The target is a polymerase nucleotidyl transferase domain-containing protein from Brevundimonas, possibly just one domain of it: MDRPQTLLDQALAAVREERPTARALGVELIGIVGSVARGEARADSDVDIVYDVVGRPTLFDLGAIVVELEDRLGRPVDLIGREAMKPDRWAYMGRDLVVA

The starting design is an 80-residue helical minibinder: ERFYRIFLAFLKLMVKELRNNIMDEKEMEKELKELYEEFREKDGDMEEVIREAMKEADDEEKKEILYIMRIFVKFIEENQ

Predicted structure:
């Protein structure tokens, strides 16, 4: 029973499946961080997904990506912009990163 | 229903950027204008969408939605 919950595997698959659509909107989906990445997610935990900006997405575009990912995962999704984070914060958060 | 979910996700993202000082009011007005234009194309009732979002929001989310709504209404009035 020492293995992570399958939620992480589902999240990685959802990211991989959504990646082409997100890229068409100027968003590069990177991977999973937070409690899901650490294997500590609870039933009500959001799935924290990291992205880079590669074009000029609007917040509406990002909202649409959130909804697509939520549909794939059946639970709330939180998009986290890597470029908006200060380098020190990314250094801490990125330690959990599981790249899709 | 899908548009309502996107609107709720948009609100949550905007609140996060405001809380983290990533977005100033000028950037917020730009994003709200783009949302308004998308909403007009759908011939939607913004007040009804906000009302539905408020029903599902927790107490903290309600405060944040109300804050954004006040700014959004002011933006609409100034751009009419």
């Amino acid at each position: 029973m020492d293995r992570p919950q399958t939620l992480l595997d589902q999240a990685l698959a959802a990211v991989r499946e959504e990646r082409p659509t997100a890229r068409a909107l100027g968003v590069e989906l990177i991977g999973i961080v937070g409690s899901v990445a650490r294997g500590e997610a609870r039933a009500d935990s959001d799935v924290d997904i990291v992205y880079d900006v590669v074009g000029r997405p609007t917040l509406f575009d990002l909202g649409a990506i959130v909804v697509e990912l939520e549909d794939r995962l059946g639970r709330p999704v939180d998009l986290i912009g890597r470029e908006a984070m200060k380098p020190d914060r990314w250094a801490y958060m990125g330690r959990d990163l599981v790249v899709a | 229903e899908r548009f309502y979910r996107i609107f709720l996700a948009f609100l949550k993202l905007m609140v996060k950027e405001l809380r983290n000082n990533i977005m100033d009011e000028k950037e917020m007005e730009k994003e709200l204008k783009e949302l308004y234009e998308e909403f007009r194309e759908k011939d939607g009732d913004m007040e009804e969408v906000i009302r539905e979002a408020m029903k599902e929001a927790d107490d903290e989310e309600k405060k944040e939605i109300l804050y954004i709504m006040r700014i959004f209404v002011k933006f609409i009035e100034e751009n009419q």

The site centers on a helical stretch of the target running from Leu59 to Asp71. Leu59, Phe60, Leu62, Val66 and Val67 make it largely hydrophobic, the small Gly63 and Ala64 lie in the middle, and Glu68, Glu70 and Asp71 form an acidic end. Thr58 sits in the loop just before it. Nearby are the strand residues Tyr51, Asp78, Leu79 and Ile80, and Ala84 in another helix. The binder lays its first helix along this surface, with its second helix beside the target's Leu59 and Phe60.

Every structure here is computed, and changes in binding reflect how a prediction model rates each mutant's interface, not any measurement. Each mutant is made from the best design so far and compared with it.

## Mutant 1: I6A

What happens when Ile6, in the binder's first helix, shrinks to alanine?

Prediction: I6A ranks lower, and the starting design stays. Ile6 lies across the target's Phe60, Gly63, Ala64 and Val67. Glycine and alanine leave room on a helix surface that a branched hydrophobic side chain can fill, and a lone methyl group probably falls short. The model cannot place this mutant on the target with confidence, so its new contacts are unknown.

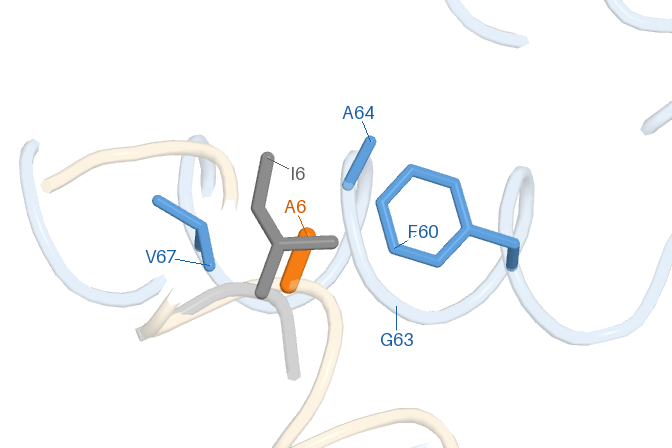
I6A beside the target's Phe60, Gly63, Ala64 and Val67, with the old side chain in gray, the new one in orange and target residues in blue. These views use one predicted model apiece and draw its polar contacts as dashes; the description keeps to bonds found in a majority of the models.

## Mutant 2: E17F

How does the binder fare with phenylalanine in place of Glu17, farther along the first helix?

Prediction: The calculation favors E17F. The glutamate only grazes the target's Leu59, whereas Phe17 rests against both Leu59 and Leu62. The binder's neighboring Lys16 also gains a hydrogen bond to the backbone of the target's Leu79. An aromatic ring likely suits these leucines better than a carboxylate, which prefers to stay in water. The mutation is carried forward.

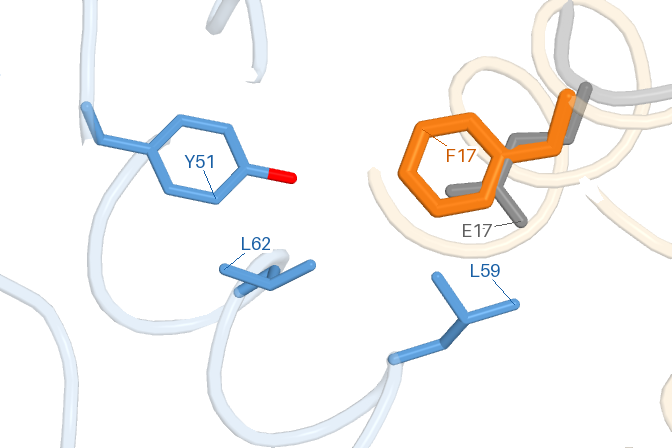
E17F with the target's Tyr51, Leu59 and Leu62.

## Mutant 3: A57S

Does it matter if Ala57, in a binder loop, becomes serine?

Prediction: A57S is neutral. Neither side chain makes lasting contact with the target, and a loop can often accommodate a small added hydroxyl. Elsewhere, the binder's Met23 loses a contact with the target's Leu59, at no apparent cost. Ala57 is retained.

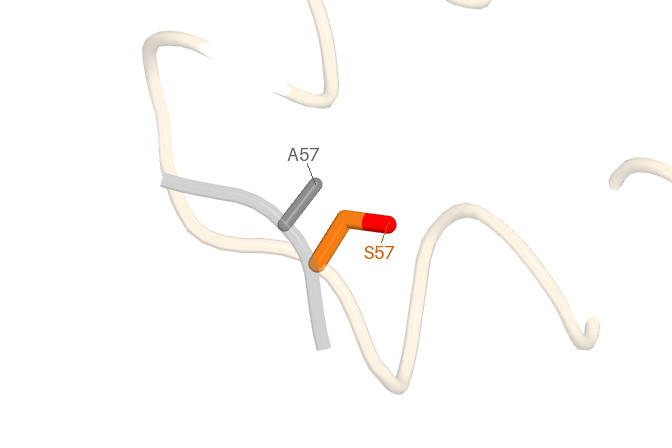
A57S, with the old binder laid onto the new pose and no target residue close enough to draw.

## Mutant 4: L13I

What if Leu13, in the binder's first helix, is exchanged for its isomer isoleucine?

Prediction: The ranking stays about the same with L13I. Leu13 touches the target's Leu59 and Leu62, while Ile13 holds only Leu62, and the binder's Phe17 slips off Leu62. The position seems to tolerate a change of shape when the side chain stays hydrophobic and similar in size. With nothing gained, leucine stays.

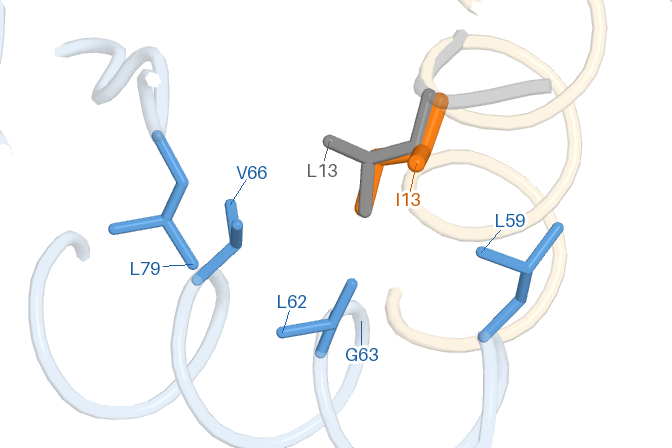
L13I among the target's Leu59, Leu62, Gly63, Val66 and Leu79.

## Mutant 5: I71V

What comes of trimming Ile71, in the binder's fourth helix, to valine?

Prediction: I71V is predicted to be beneficial. Neither residue has a stable contact with the target, and the only change at the interface is that the binder's Met23 leaves the target's Leu59, so the contacts do not explain the gain. Removing a carbon may let the binder's helices settle together differently, but that is a guess. Val71 joins Phe17 in the best design so far.

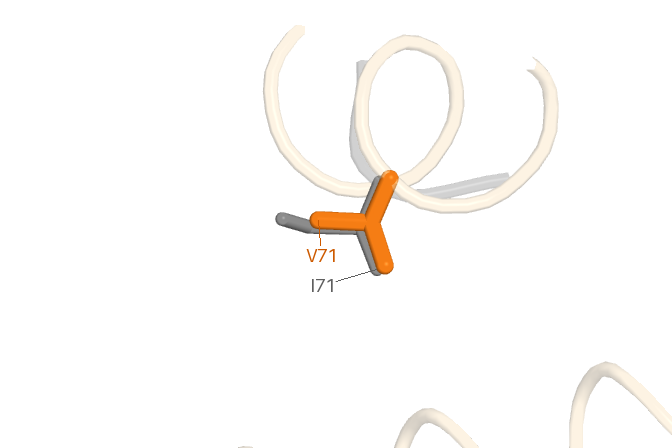
I71V, with no target residue near enough to be shown.

## Mutant 6: E64L

What does leucine do in place of Glu64, also in the binder's fourth helix?

Prediction: E64L ranks far higher. Again the contacts offer no explanation, since this position stays clear of the target before and after. Leucine is comfortable in a helix and can nestle against other nonpolar side chains, so it may steady the binder's own fold. The mutation is kept, and the best design so far now carries E17F, I71V and E64L.

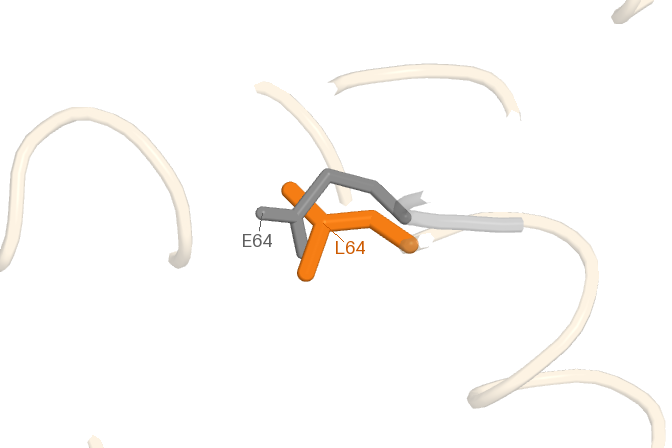
E64L, with no target residue within drawing range.

## Mutant 7: K16E

What follows from reversing the charge of Lys16 in the binder's first helix?

Prediction: K16E is disfavored, and lysine stays. Lys16 forms a salt bridge with the target's Asp78 and a hydrogen bond to the backbone of Leu79. Glu16 gives up both and pairs with the target's Arg89 instead, while the binder's Phe17 loses touch with Leu62. The new salt bridge apparently does not repay those losses. A positive side chain seems the better match for this strand, where it meets both a carboxylate and the backbone.

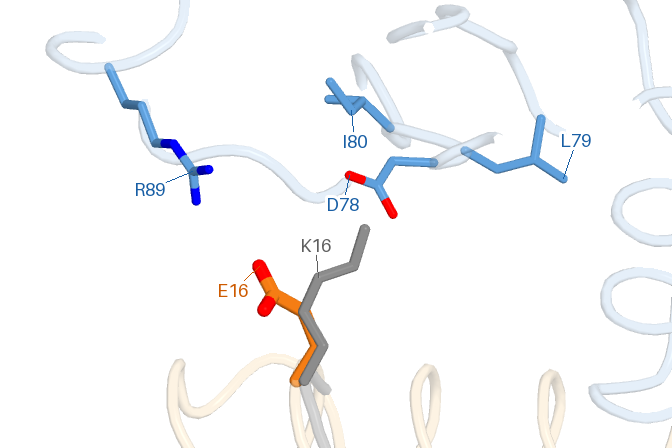
K16E near the target's Asp78, Leu79, Ile80 and Arg89.

## Mutant 8: I6A

How does alanine at binder position 6 fare now that Phe17, Leu64 and Val71 are in place?

Prediction: I6A is strongly deleterious in this background. This time there is a pose to inspect: Ala6 still touches the target's Phe60 but has lost Gly63, Ala64 and Val67. Around Phe60, the binder's Phe39 comes into contact and its Glu38 drops away. Both alanine mutants rank lower than their parents, which suggests that the interface needs isoleucine's bulk over the middle of the target helix. Ile6 is retained.

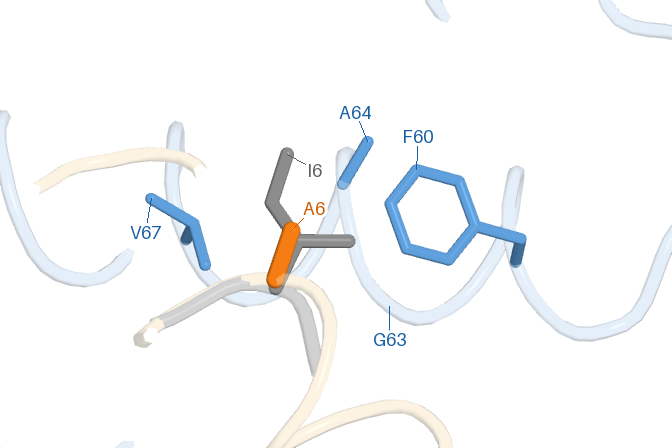
I6A in the updated binder, with the target's Phe60, Gly63, Ala64 and Val67.

## Mutant 9: K30E

What is the effect of turning Lys30, in the binder's second helix, into glutamate?

Prediction: K30E leaves the ranking essentially unchanged and is not adopted. Neither residue engages the target in a sustained way. The same swap was costly at binder position 16, where the lysine had partners on the target, so the price of a charge reversal seems to depend on what the charge is doing.

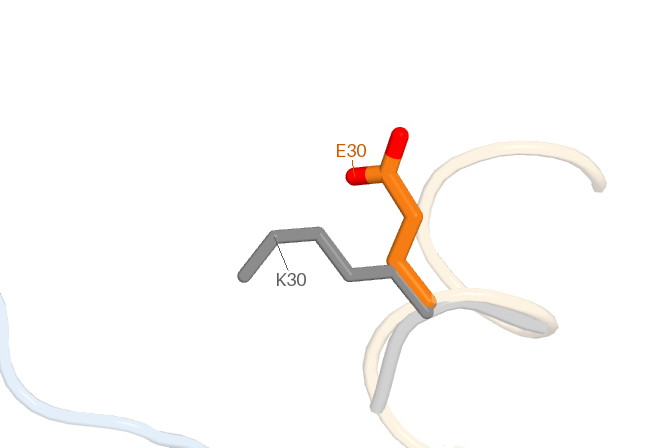
K30E, with no target residue close enough to appear.

## Mutant 10: I76E

What happens when glutamate replaces Ile76 in the binder's fourth helix?

Prediction: The calculation strongly disfavors I76E, so isoleucine stays. Position 76 has no lasting target contact in either form, yet the interface shifts: the binder's Leu13 loses the target's Leu59, and its Met23 picks that residue up. These small changes hardly explain so large a drop. One possibility is that Ile76 helps hold the binder's helices together, and that a charge there disturbs the surface they present.

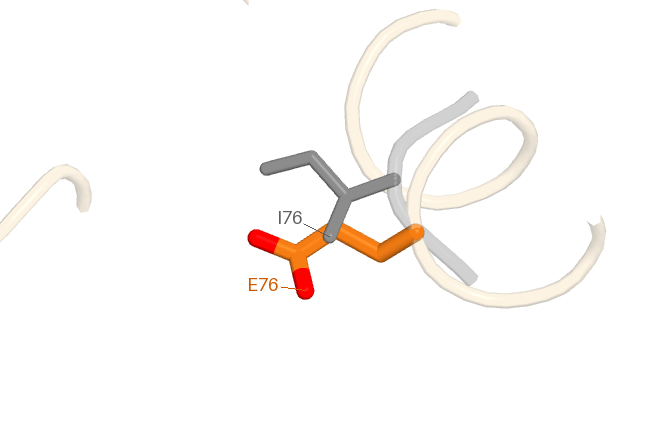
I76E, with no target residue lying near enough to draw.

## Mutant 11: F10A

What if Phe10, in the binder's first helix, is cut back to alanine?

Prediction: F10A ranks lower. Phe10 spans the target's Leu59 and Phe60, while Ala10 reaches only Leu59. The binder's Phe7 moves in against Phe60, and its Glu31 loses contact with Thr58. A large ring can cover adjacent hydrophobic residues at once, and the substitute contact from Phe7 appears not to make up for its removal. Phe10 is kept.

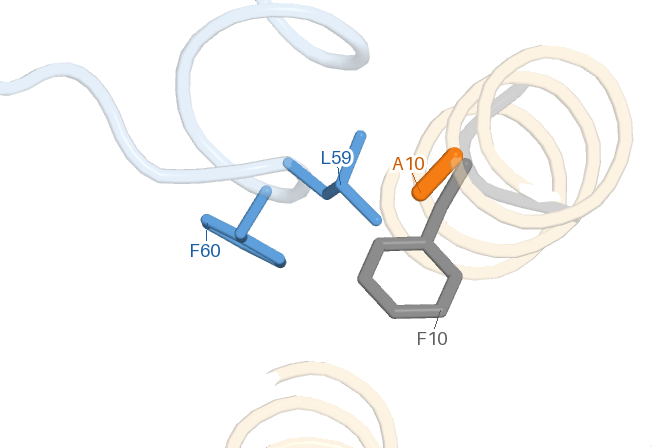
F10A next to the target's Leu59 and Phe60.

## Mutant 12: L13K

How does binder position 13 respond to lysine?

Prediction: L13K falls far below the best design so far, and Leu13 stays. Lys13 keeps the leucine's contact with the target's Leu59, loses Leu62 and forms a hydrogen bond to the backbone of Leu79. The binder's Lys16 loses its own bond to that backbone, so the polar contact has only changed hands. The binder's Phe17 also comes off Leu62, while its Met23 meets Leu59. Since isoleucine was tolerated here, the likely problem is a charge in a spot that calls for hydrophobic packing.

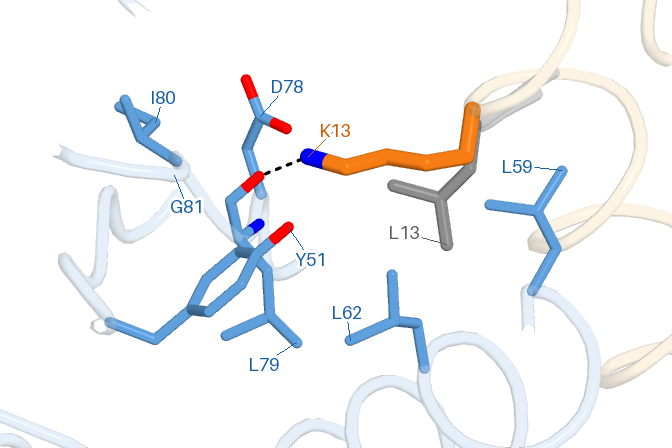
L13K with the target's Tyr51, Leu59, Leu62 and the stretch from Asp78 to Gly81.

## Mutant 13: E38K

What does a switch from glutamate to lysine do at position 38, in the binder's second helix?

Prediction: E38K is predicted to be neutral. Both Glu38 and Lys38 lean on the target's Phe60. Each has a run of nonpolar carbons beneath its charged tip, which may be all this contact needs, whatever the sign of the charge. The design keeps Glu38.

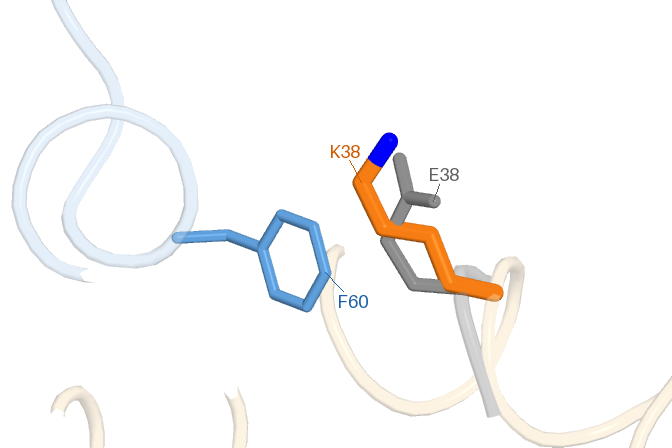
E38K beside the target's Phe60.

## Mutant 14: E31L

What happens if Glu31, in the binder's second helix, becomes leucine?

Prediction: E31L ranks far lower and is dropped. Glu31 lies against the target's Thr58 and Leu59 and forms a hydrogen bond to the backbone of Leu59. Backbone NH groups at the start of a helix lack partners within it, so a carboxylate is a natural fit. Leucine's side chain cannot make such a bond, which may account for the loss, though the mutant's pose is too uncertain to check.

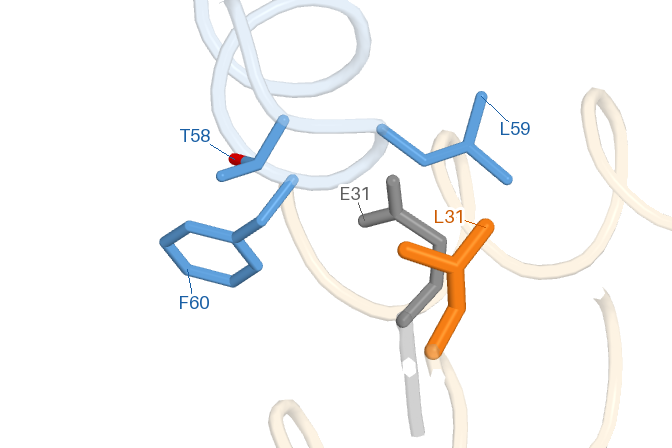
E31L with the target's Thr58, Leu59 and Phe60.

## Mutant 15: F17Y

What comes of adding a hydroxyl to the binder's Phe17, making it tyrosine?

Prediction: F17Y is disfavored. Tyr17 gains a hydrogen bond to the target's Tyr51 and stays on Leu59, but it gives up the phenylalanine's contact with Leu62. Covering both leucines seems to be worth more than the added bond. Phenylalanine, the least polar of the residues tried here, remains.

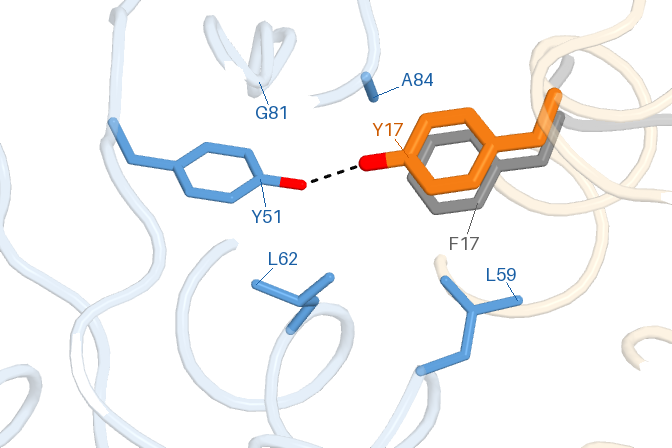
F17Y among the target's Tyr51, Leu59, Leu62, Gly81 and Ala84.

## Mutant 16: E31D

How does aspartate, with the same charge on a shorter side chain, do in place of the binder's Glu31?

Prediction: E31D is strongly deleterious, and glutamate stays. Asp31 still touches the target's Leu59 but loses both the backbone hydrogen bond and the contact with Thr58. At the target's Phe60, the binder's Leu35 moves away and its Phe7 moves in. Taken with E31L, this suggests that the position needs both a hydrogen bond acceptor and enough length to deliver it.

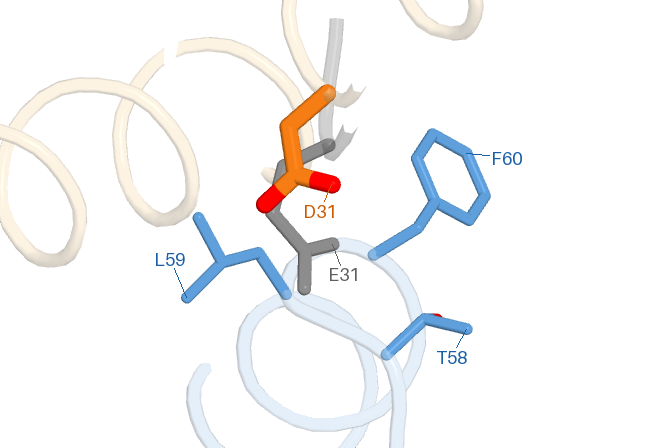
E31D alongside the target's Thr58, Leu59 and Phe60.

## Mutant 17: A9T

What if Ala9, in the binder's first helix, grows into threonine?

Prediction: A9T ranks lower, so alanine is retained. Both residues sit against the target's Gly63 and Val66, so a change of partners cannot explain the result. Threonine may crowd a spot where the two helices come close, and its branched, partly polar side chain is also less suited to a helix than alanine's.

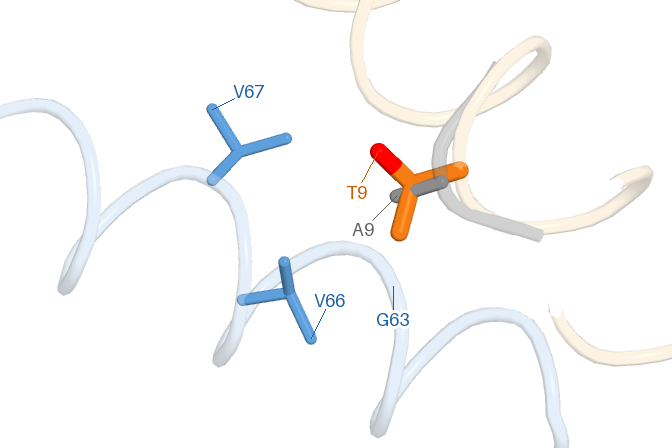
A9T facing the target's Gly63, Val66 and Val67.

## The final design

The best design overall carries E17F, I71V and E64L: ERFYRIFLAFLKLMVKFLRNNIMDEKEMEKELKELYEEFREKDGDMEEVIREAMKEADDEEKKLILYIMRVFVKFIEENQ

It ranks far higher than the starting design, and its interface is predicted with confidence. Of its mutations, only E17F touches the target. The largest step up came from E64L, which does not.

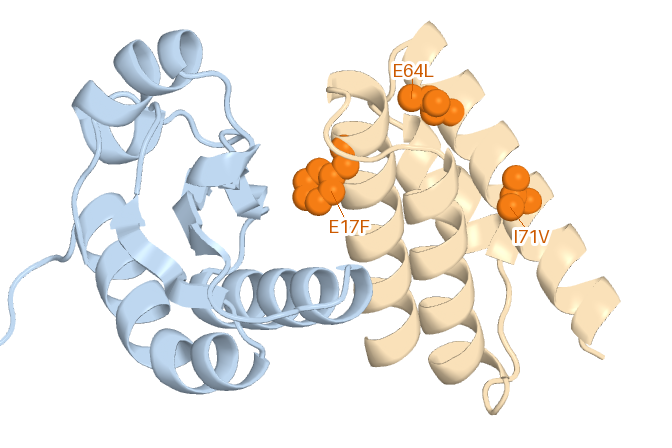
The whole final complex, with the target in pale blue, the binder in pale orange and the side chains that differ from the start as orange spheres.

## What this target wants

The predictions favor a hydrophobic stripe along the binder's first helix: Ile6 over the target's Gly63 and Ala64, a small Ala9 against Gly63 and Val66, Phe10 across Leu59 and Phe60, leucine or isoleucine at 13, and Phe17 on Leu59 and Leu62. They disfavor alanine at 6 or 10, threonine at 9, lysine at 13 and tyrosine at 17.

Around that stripe, the calculation prefers specific polar partners: the binder's Lys16 for the target's Asp78 and Leu79 backbone, and a full-length Glu31 for the Leu59 backbone. Reversing the first is costly, and shortening the second or making it hydrophobic is much more so. The binder's Arg2 and Arg5 pair with the acidic end of the target helix in the model, though neither was mutated.

Binder positions 30 and 38 tolerate a charge reversal, and 57 accepts serine. Away from the target, the predictions favor Leu64, Val71 and Ile76 in the fourth helix and strongly disfavor glutamate at 76, probably because of how these residues support the binder's own fold.